The target was a GNAT family N-acetyltransferase.

Target sequence: MNYKIDNINKSEYKEVADVWEASVRATHHFLKEEDIAYFKPLILNTYLDAVELKCIKINHKIVGFLGVAEENLEMLFIHPEYRGKKVGKALLEYSIDKLNVDKVDVNEQNEQAVGFYQHFGFKTINRSELDATGKPYPILHMQLNNTL

Starting minibinder: RELSPAQRDDLERERAMRVRVVIIQARRERAEGEPGVFAPLSPEQRERLYDRVEAGMTPDDADEILAEFADIFRIIRENDPDLFAFSLLAQAAQ

Predicted complex (target, then binder):
């Protein structure tokens, strides 16, 4: 299936944040409700402006999106109702092929995402025991084998 | 401990992202006039940061920027570490 990769306007940031929230609730079970509520304003106010954004829409709704900065895939989130439909594959391939992505950071506890990136050839090059806020959520730093 | 070339490259990208986030937040706070992430900075520190951002701060110079503003980045990390928590926000995929 070929998906169209669209741009994201600032007027769509609330929809993007809602997709992020739905996705995180389905995939990051280790996060507490207070953590999600804490991060959602940071997404809306700061992080979406820090990256180049692309999305896939179905029936005029954003069903998945990516955010890239400096060849690093900073964000890749799929609405849980659209998982298993190759939306994440299409976004990841676009990021590698068109945005020159070769690195991703992923929560170690998100084993499904780790397996997804490993399937595309990403390998762990480093591990942080604590996340950037000092909380005990280990991060795997992964790099694609076939770059540089 | 020595980092591999790939680990060094990953660190450089993380440092560049920190600078990018600070640039965005500084422009937002100055344009909107709202107190926020930079409230714990002294007025002199805020003005120094804002002037450098307006003069053309870029993530391409991240090592130099982080050294030049080490005091400011330390205060931000101590008071609002979540500004730099971008790695928590990647990834659910399939």
């Amino acid at each position: 299936m070929n998906y169209k990769i669209d741009n994201i306007n600032k007027s769509e940031y609330k929809e993007v944040a809602d997709v992020w929230e739905a996705s995180v609730r389905a995939t990051h079970h280790f996060l507490k409700e207070e953590d999600i509520a804490y991060f959602k304003p940071l997404i809306l106010n700061t992080y979406l402006d820090a990256v180049e954004l692309k999305c896939i829409k179905i029936n005029h709704k954003i069903v998945g999106f990516l955010g890239v900065a400096e060849e690093n895939l900073e964000m890749l989130f799929i609405h849980p109702e659209y998982r298993g439909k190759k939306v994440g594959k299409a976004l990841l391939e676009y990021s590698i092929d068109k945005l020159n992505v070769d690195k991703v950071d992923v929560n170690e506890q998100n084993e499904q995402a780790v397996g997804f990136y490993q399937h595309f050839g990403f390998k762990t090059i480093n591990r942080s025991e604590l996340d950037a806020t000092g909380k005990p959520y280990p991060i795997l730093h992964m790099q694609l084998n076939n770059t540089l | 401990r020595e980092l591999s070339p790939a680990q060094r490259d990953d660190l450089e990208r993380e440092r560049a992202m920190r600078v990018r986030v600070v640039i965005i937040q500084a422009r937002r706070e100055r344009a909107e006039g709202e107190p926020g992430v930079f409230a714990p900075l002294s007025p002199e520190q805020r003005e120094r940061l804002y002037d450098r951002v307006e003069a053309g701060m870029t993530p391409d110079d991240a090592d130099e920027i982080l050294a030049e503003f080490a005091d400011i980045f330390r205060i931000i990390r101590e008071n609002d570490p979540d500004l730099f928590a971008f790695s928590l926000l990647a990834q659910a995929a399939q």

All the structures and outcomes that follow came from prediction, not from measurement.

## Step 1: Q94H

The Q94H variant looked, in prediction, like neither a better nor a worse binder than the starting design, our first reference. Neither could be placed reliably on the target, so we had no contacts to compare for this last residue of the binder. We kept Q94.

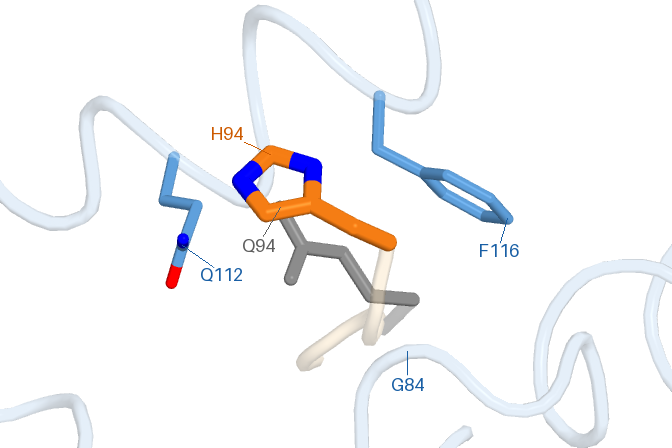
Q94H, with the old side chain in gray, the new one in orange, and target residues G84, Q112 and F116 in blue. Dashes in these pictures mark polar contacts in a single prediction; the text follows the consensus of the predictions, so the two can differ.

## Step 2: L83F

Relative to the reference, L83F strengthened the predicted association with the target. The binder, previously without a dependable pose, now had one. From its loop, F83 rested against target L42 and hydrogen-bonded through its backbone to target Y38 and Y47. Leucine has the same backbone, so the broader ring probably helped by seating the loop on this hydrophobic patch. This became the reference.

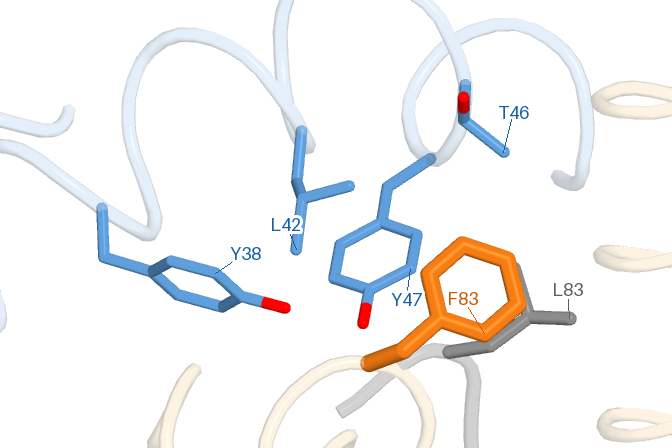
L83F with target residues Y38, L42, T46 and Y47.

## Step 3: Q91Y

In our computational screen, Q91Y was predicted to leave binding about unchanged. The loop glutamine had only grazed the target, whereas tyrosine lay against target T27, H28, F77, N110 and A113. But binder A92 lost its backbone hydrogen bond with target L76, perhaps cancelling the gain. Q91 stayed.

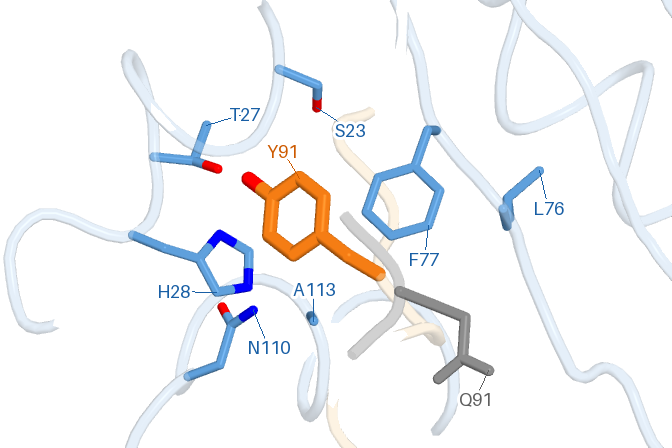
Q91Y with target residues including T27, H28, F77, N110 and A113.

## Step 4: R28I

The R28I variant looked like a worse binder than the reference in the predictions. R28, in the binder's first helix, had leaned on target N45, and with isoleucine the binder's placement became uncertain. A long, polar side chain may suit that polar neighbour better than a short, branched, greasy one. We retained R28.

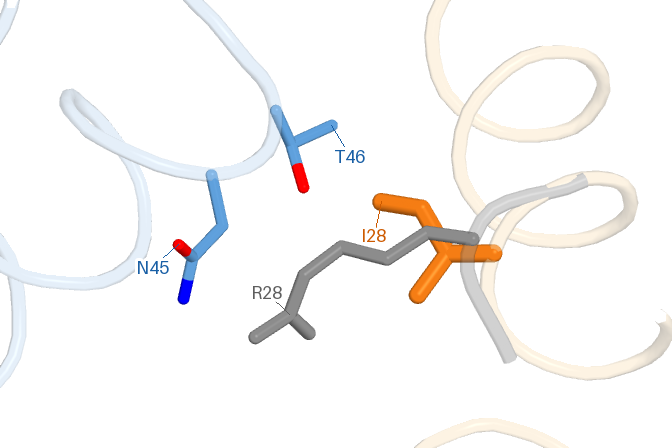
R28I with target residues N45 and T46.

## Step 5: D82G

Relative to the reference, D82G strengthened the modelled association. The loop aspartate had touched target Y38 and F39 and formed a salt bridge with target K135. Glycine traded these for backbone hydrogen bonds to target Y38 and Y47, plausibly because its flexibility let the loop fit the tyrosines.

Elsewhere, binder R13 left the like-charged target K103 for salt bridges with target E74 and D105, and binder L89 reached target W20. We carried D82G forward.

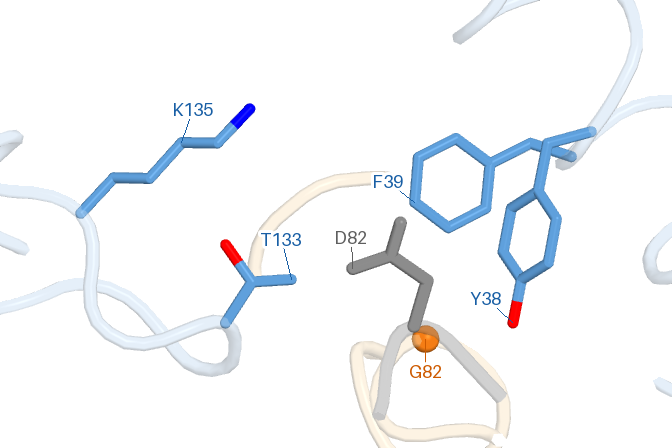
D82G with target residues Y38, F39, T133 and K135.

## Step 6: Q7G+A16E+F83R

In our screen, Q7G+A16E+F83R was predicted to weaken binding greatly, and no reliable pose remained. In the first helix, Q7 had contacted target N126 and hydrogen-bonded to the backbone of target I125, while A16 had brushed target E70. Binder F83 had engaged target Y38, L42, T46 and Y47.

There were three suspects: glycine could loosen the helix, glutamate could repel target E70, and arginine put a charge where a hydrophobic ring had been. We could not separate them, and kept none.

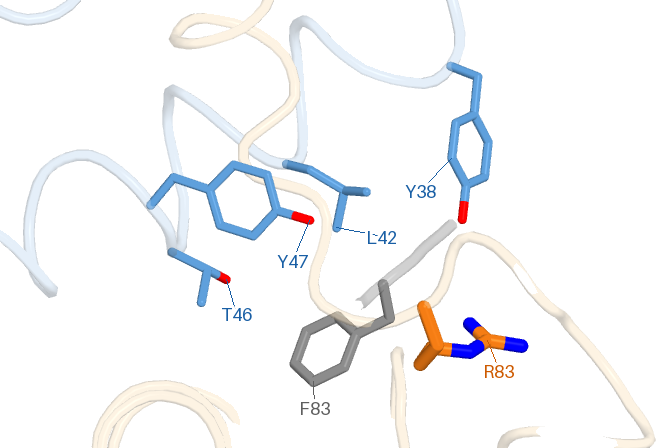
F83R, with the variant laid onto the earlier design's pose, beside target Y38, L42, T46 and Y47.

## Step 7: D10Y

The D10Y variant was predicted to be a better binder than the reference. In the first helix, D10 had touched target K103 and hydrogen-bonded to target H141, but sat near another negative charge, target D105. Tyrosine packed against target D105, A132, I139 and H141 and hydrogen-bonded to the A132 backbone. Relief of repulsion, added packing, or both could explain the gain.

Neighbours shifted too: binder S4 gained a hydrogen bond to target N126, binder Q7 switched from the backbone of target I125 to that of R127, and binder R13 lost its bridge to target E74. D10Y joined the reference.

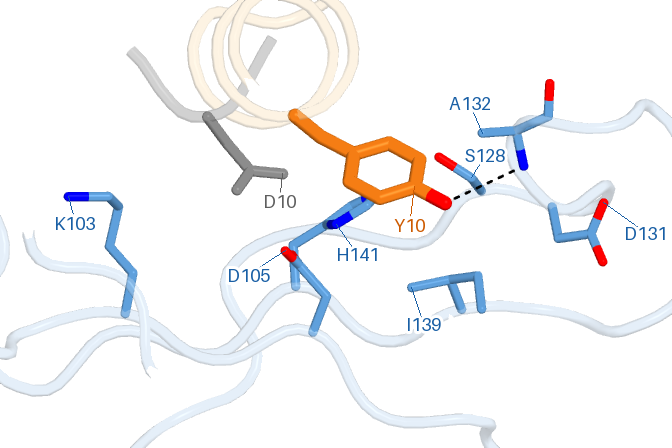
D10Y with target residues including K103, D105, A132, I139 and H141.

## Step 8: R18P

Relative to the reference, R18P sharply weakened the computed association. Arginine had hydrogen-bonded to the backbone of target A132, and proline made no lasting contact. Binder S4, A6 and Q7 also lost contacts with target I125 through R127. Proline cannot donate a backbone hydrogen bond, so it likely distorted the first helix, spreading the damage. We kept R18.

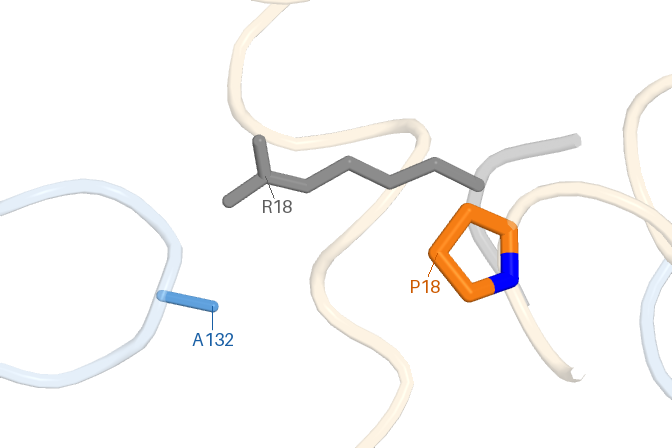
R18P with target residue A132.

## Step 9: Q7E+V21L+L89A

In our computational screen, Q7E+V21L+L89A was predicted to strengthen binding. In the first helix, E7 still touched target N126 but lacked glutamine's hydrogen bond to target R127. L21 kept valine's contact with target Y47 but not T46. In the fourth helix, L89 had rested on target I43 and Y47; alanine met target F39 and Y47 and made a backbone hydrogen bond to target W20.

Binder F86 gained target E74 and M75, and binder L88 gained target L31, although binder Y10 and A92 lost some packing. Perhaps the smaller residue let the fourth helix settle closer, but no mutation was tested alone. All three went forward.

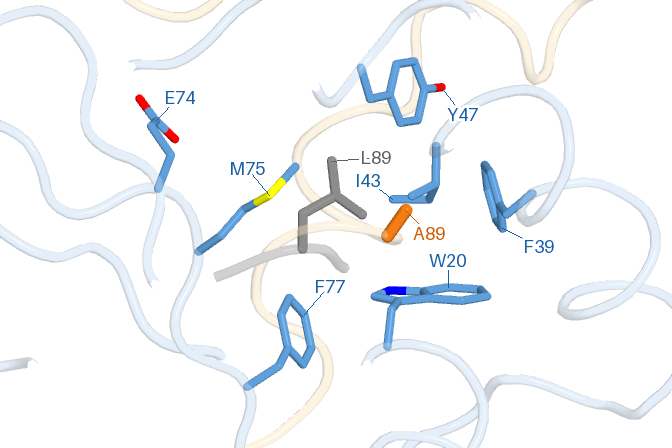
L89A with target residues including W20, F39, I43 and Y47.

## Step 10: Y10R

The Y10R variant looked about level with the reference in predicted binding. Tyrosine had contacted target D105 and H141, and arginine kept only H141. Binder R13 lost its bridge to target D105 while reaching target E70, and binder S4 and A6 shed contacts. The tie suggested that removing aspartate had mattered more at this position than adding a ring. Y10 remained.

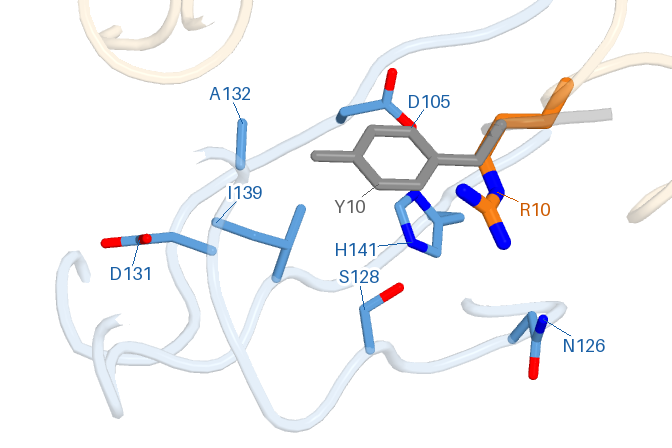
Y10R with target residues including D105, N126 and H141.

## Step 11: Q94R

Relative to the reference, Q94R did not appreciably alter the predicted association. The terminal glutamine had touched and hydrogen-bonded to target Q112, while arginine lay against target F116 instead. Chain ends are often mobile, which may explain the indifference. We stayed with Q94.

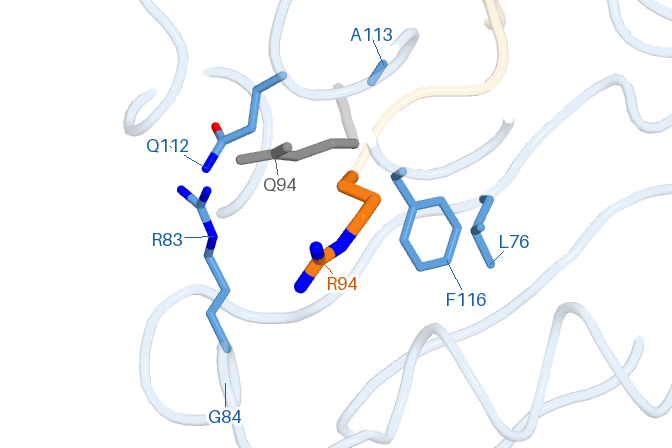
Q94R with target residues including Q112 and F116.

## Step 12: E7Y+F84A+A85L

In our screen, E7Y+F84A+A85L was predicted to weaken binding severely. Binder position 7 moved from target N126 to S128 and L130, with a hydrogen bond to the target D131 backbone. In the binder's loop, F84 had only skimmed target Y47, and alanine held no steady contact. Position 85 left target F39 for T133.

Binder L88 also lost target L31, though binder M17 and L21 gained packing. These contacts did not readily explain so large a drop. F84 may have supported the binder's own fold, or leucine may have crowded the loop. All three mutations were dropped.

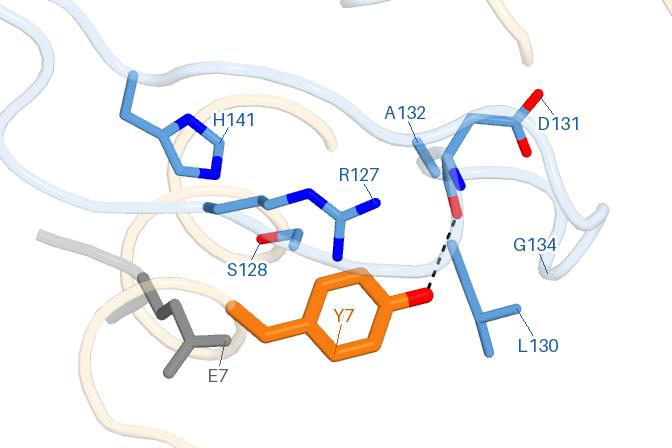
E7Y with target residues including S128, L130 and D131.

## Step 13: A93Y

The A93Y variant looked, by computation, like neither a better nor a worse binder than the reference. In the binder's tail, alanine had touched target F77. Tyrosine kept that contact and added target F30 and a backbone-to-backbone hydrogen bond with target L76. Why this brought no benefit was unclear, and A93 stayed.

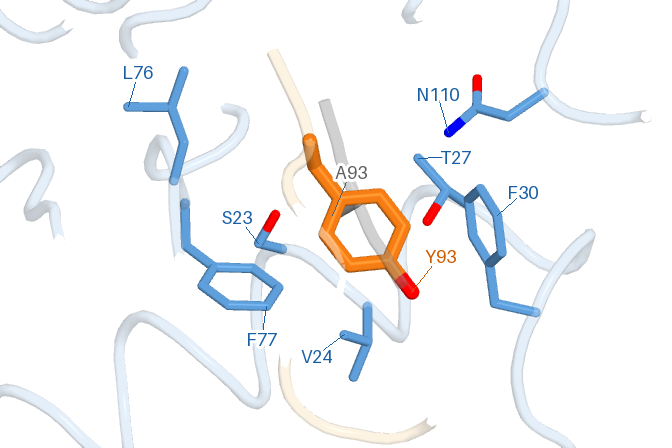
A93Y with target residues including F30, L76 and F77.

## Step 14: A16K

Relative to the reference, A16K left the modelled association much the same. From the first helix, alanine had scarcely reached target E70; lysine formed a salt bridge with it, and binder R13 touched it too. However, binder G82 lost its hydrogen bond to target Y38. That loss, or the modest worth of an exposed salt bridge, might account for the tie. We kept A16.

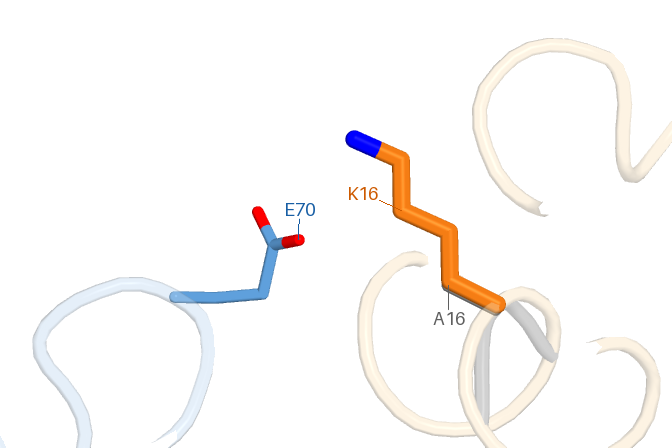
A16K with target residue E70.

## Step 15: L88I

In our computational screen, L88I was predicted to leave binding essentially unchanged. This fourth-helix position held on to target F39 and exchanged target L31 for D131, apparently an even trade between hydrophobic side chains of the same size. L88 was retained.

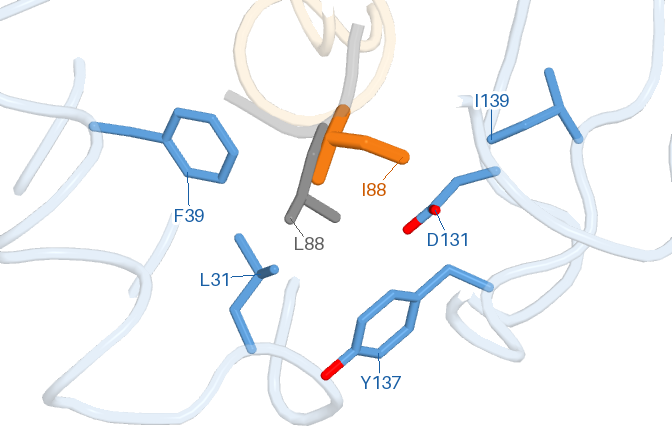
L88I with target residues including L31, F39 and D131.

## What the predictions favored

The best design was the reference from step 9, which carried Q7E+D10Y+V21L+D82G+L83F+L89A and was predicted to bind far better than the start.

Final sequence: RELSPAERDYLERERAMRVRLVIIQARRERAEGEPGVFAPLSPEQRERLYDRVEAGMTPDDADEILAEFADIFRIIRENDPGFFAFSLAAQAAQ

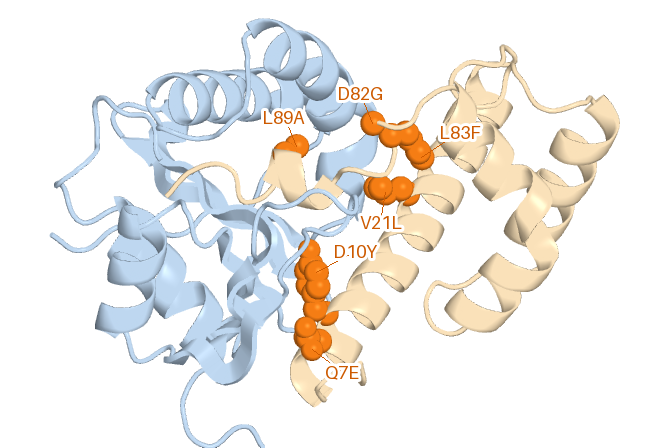
The final complex, with the target in pale blue, the binder in pale orange, and side chains that differ from the start as orange spheres.

So what did this target want? Around its Y38, F39, L42 and Y47, the predictions favored a close-fitting binder loop, with glycine at 82 and an aromatic ring at 83, both offering their backbones to the tyrosines. Next came small residues at binder 85 and 89 and larger hydrophobic ones at 86 and 88, although 85 and 89 changed only in combinations and 86 was never varied.

The binder's first helix carried most of the remaining interface. Position 10 favored tyrosine over aspartate beside target D105, with arginine about as good as tyrosine. Binder R13 and R20 paired with target D105 and E70, hydrophobic L21 and I24 covered target Y47 and its neighbours, and arginine outperformed isoleucine at binder 28.

The predictions argued against an acid at binder 10, proline within the first helix and, more tentatively, combinations that removed the rings at binder 83 or 84. Larger side chains at binder 91, 93 and 94, or an extra salt bridge from 16, were tolerated but brought no predicted gain.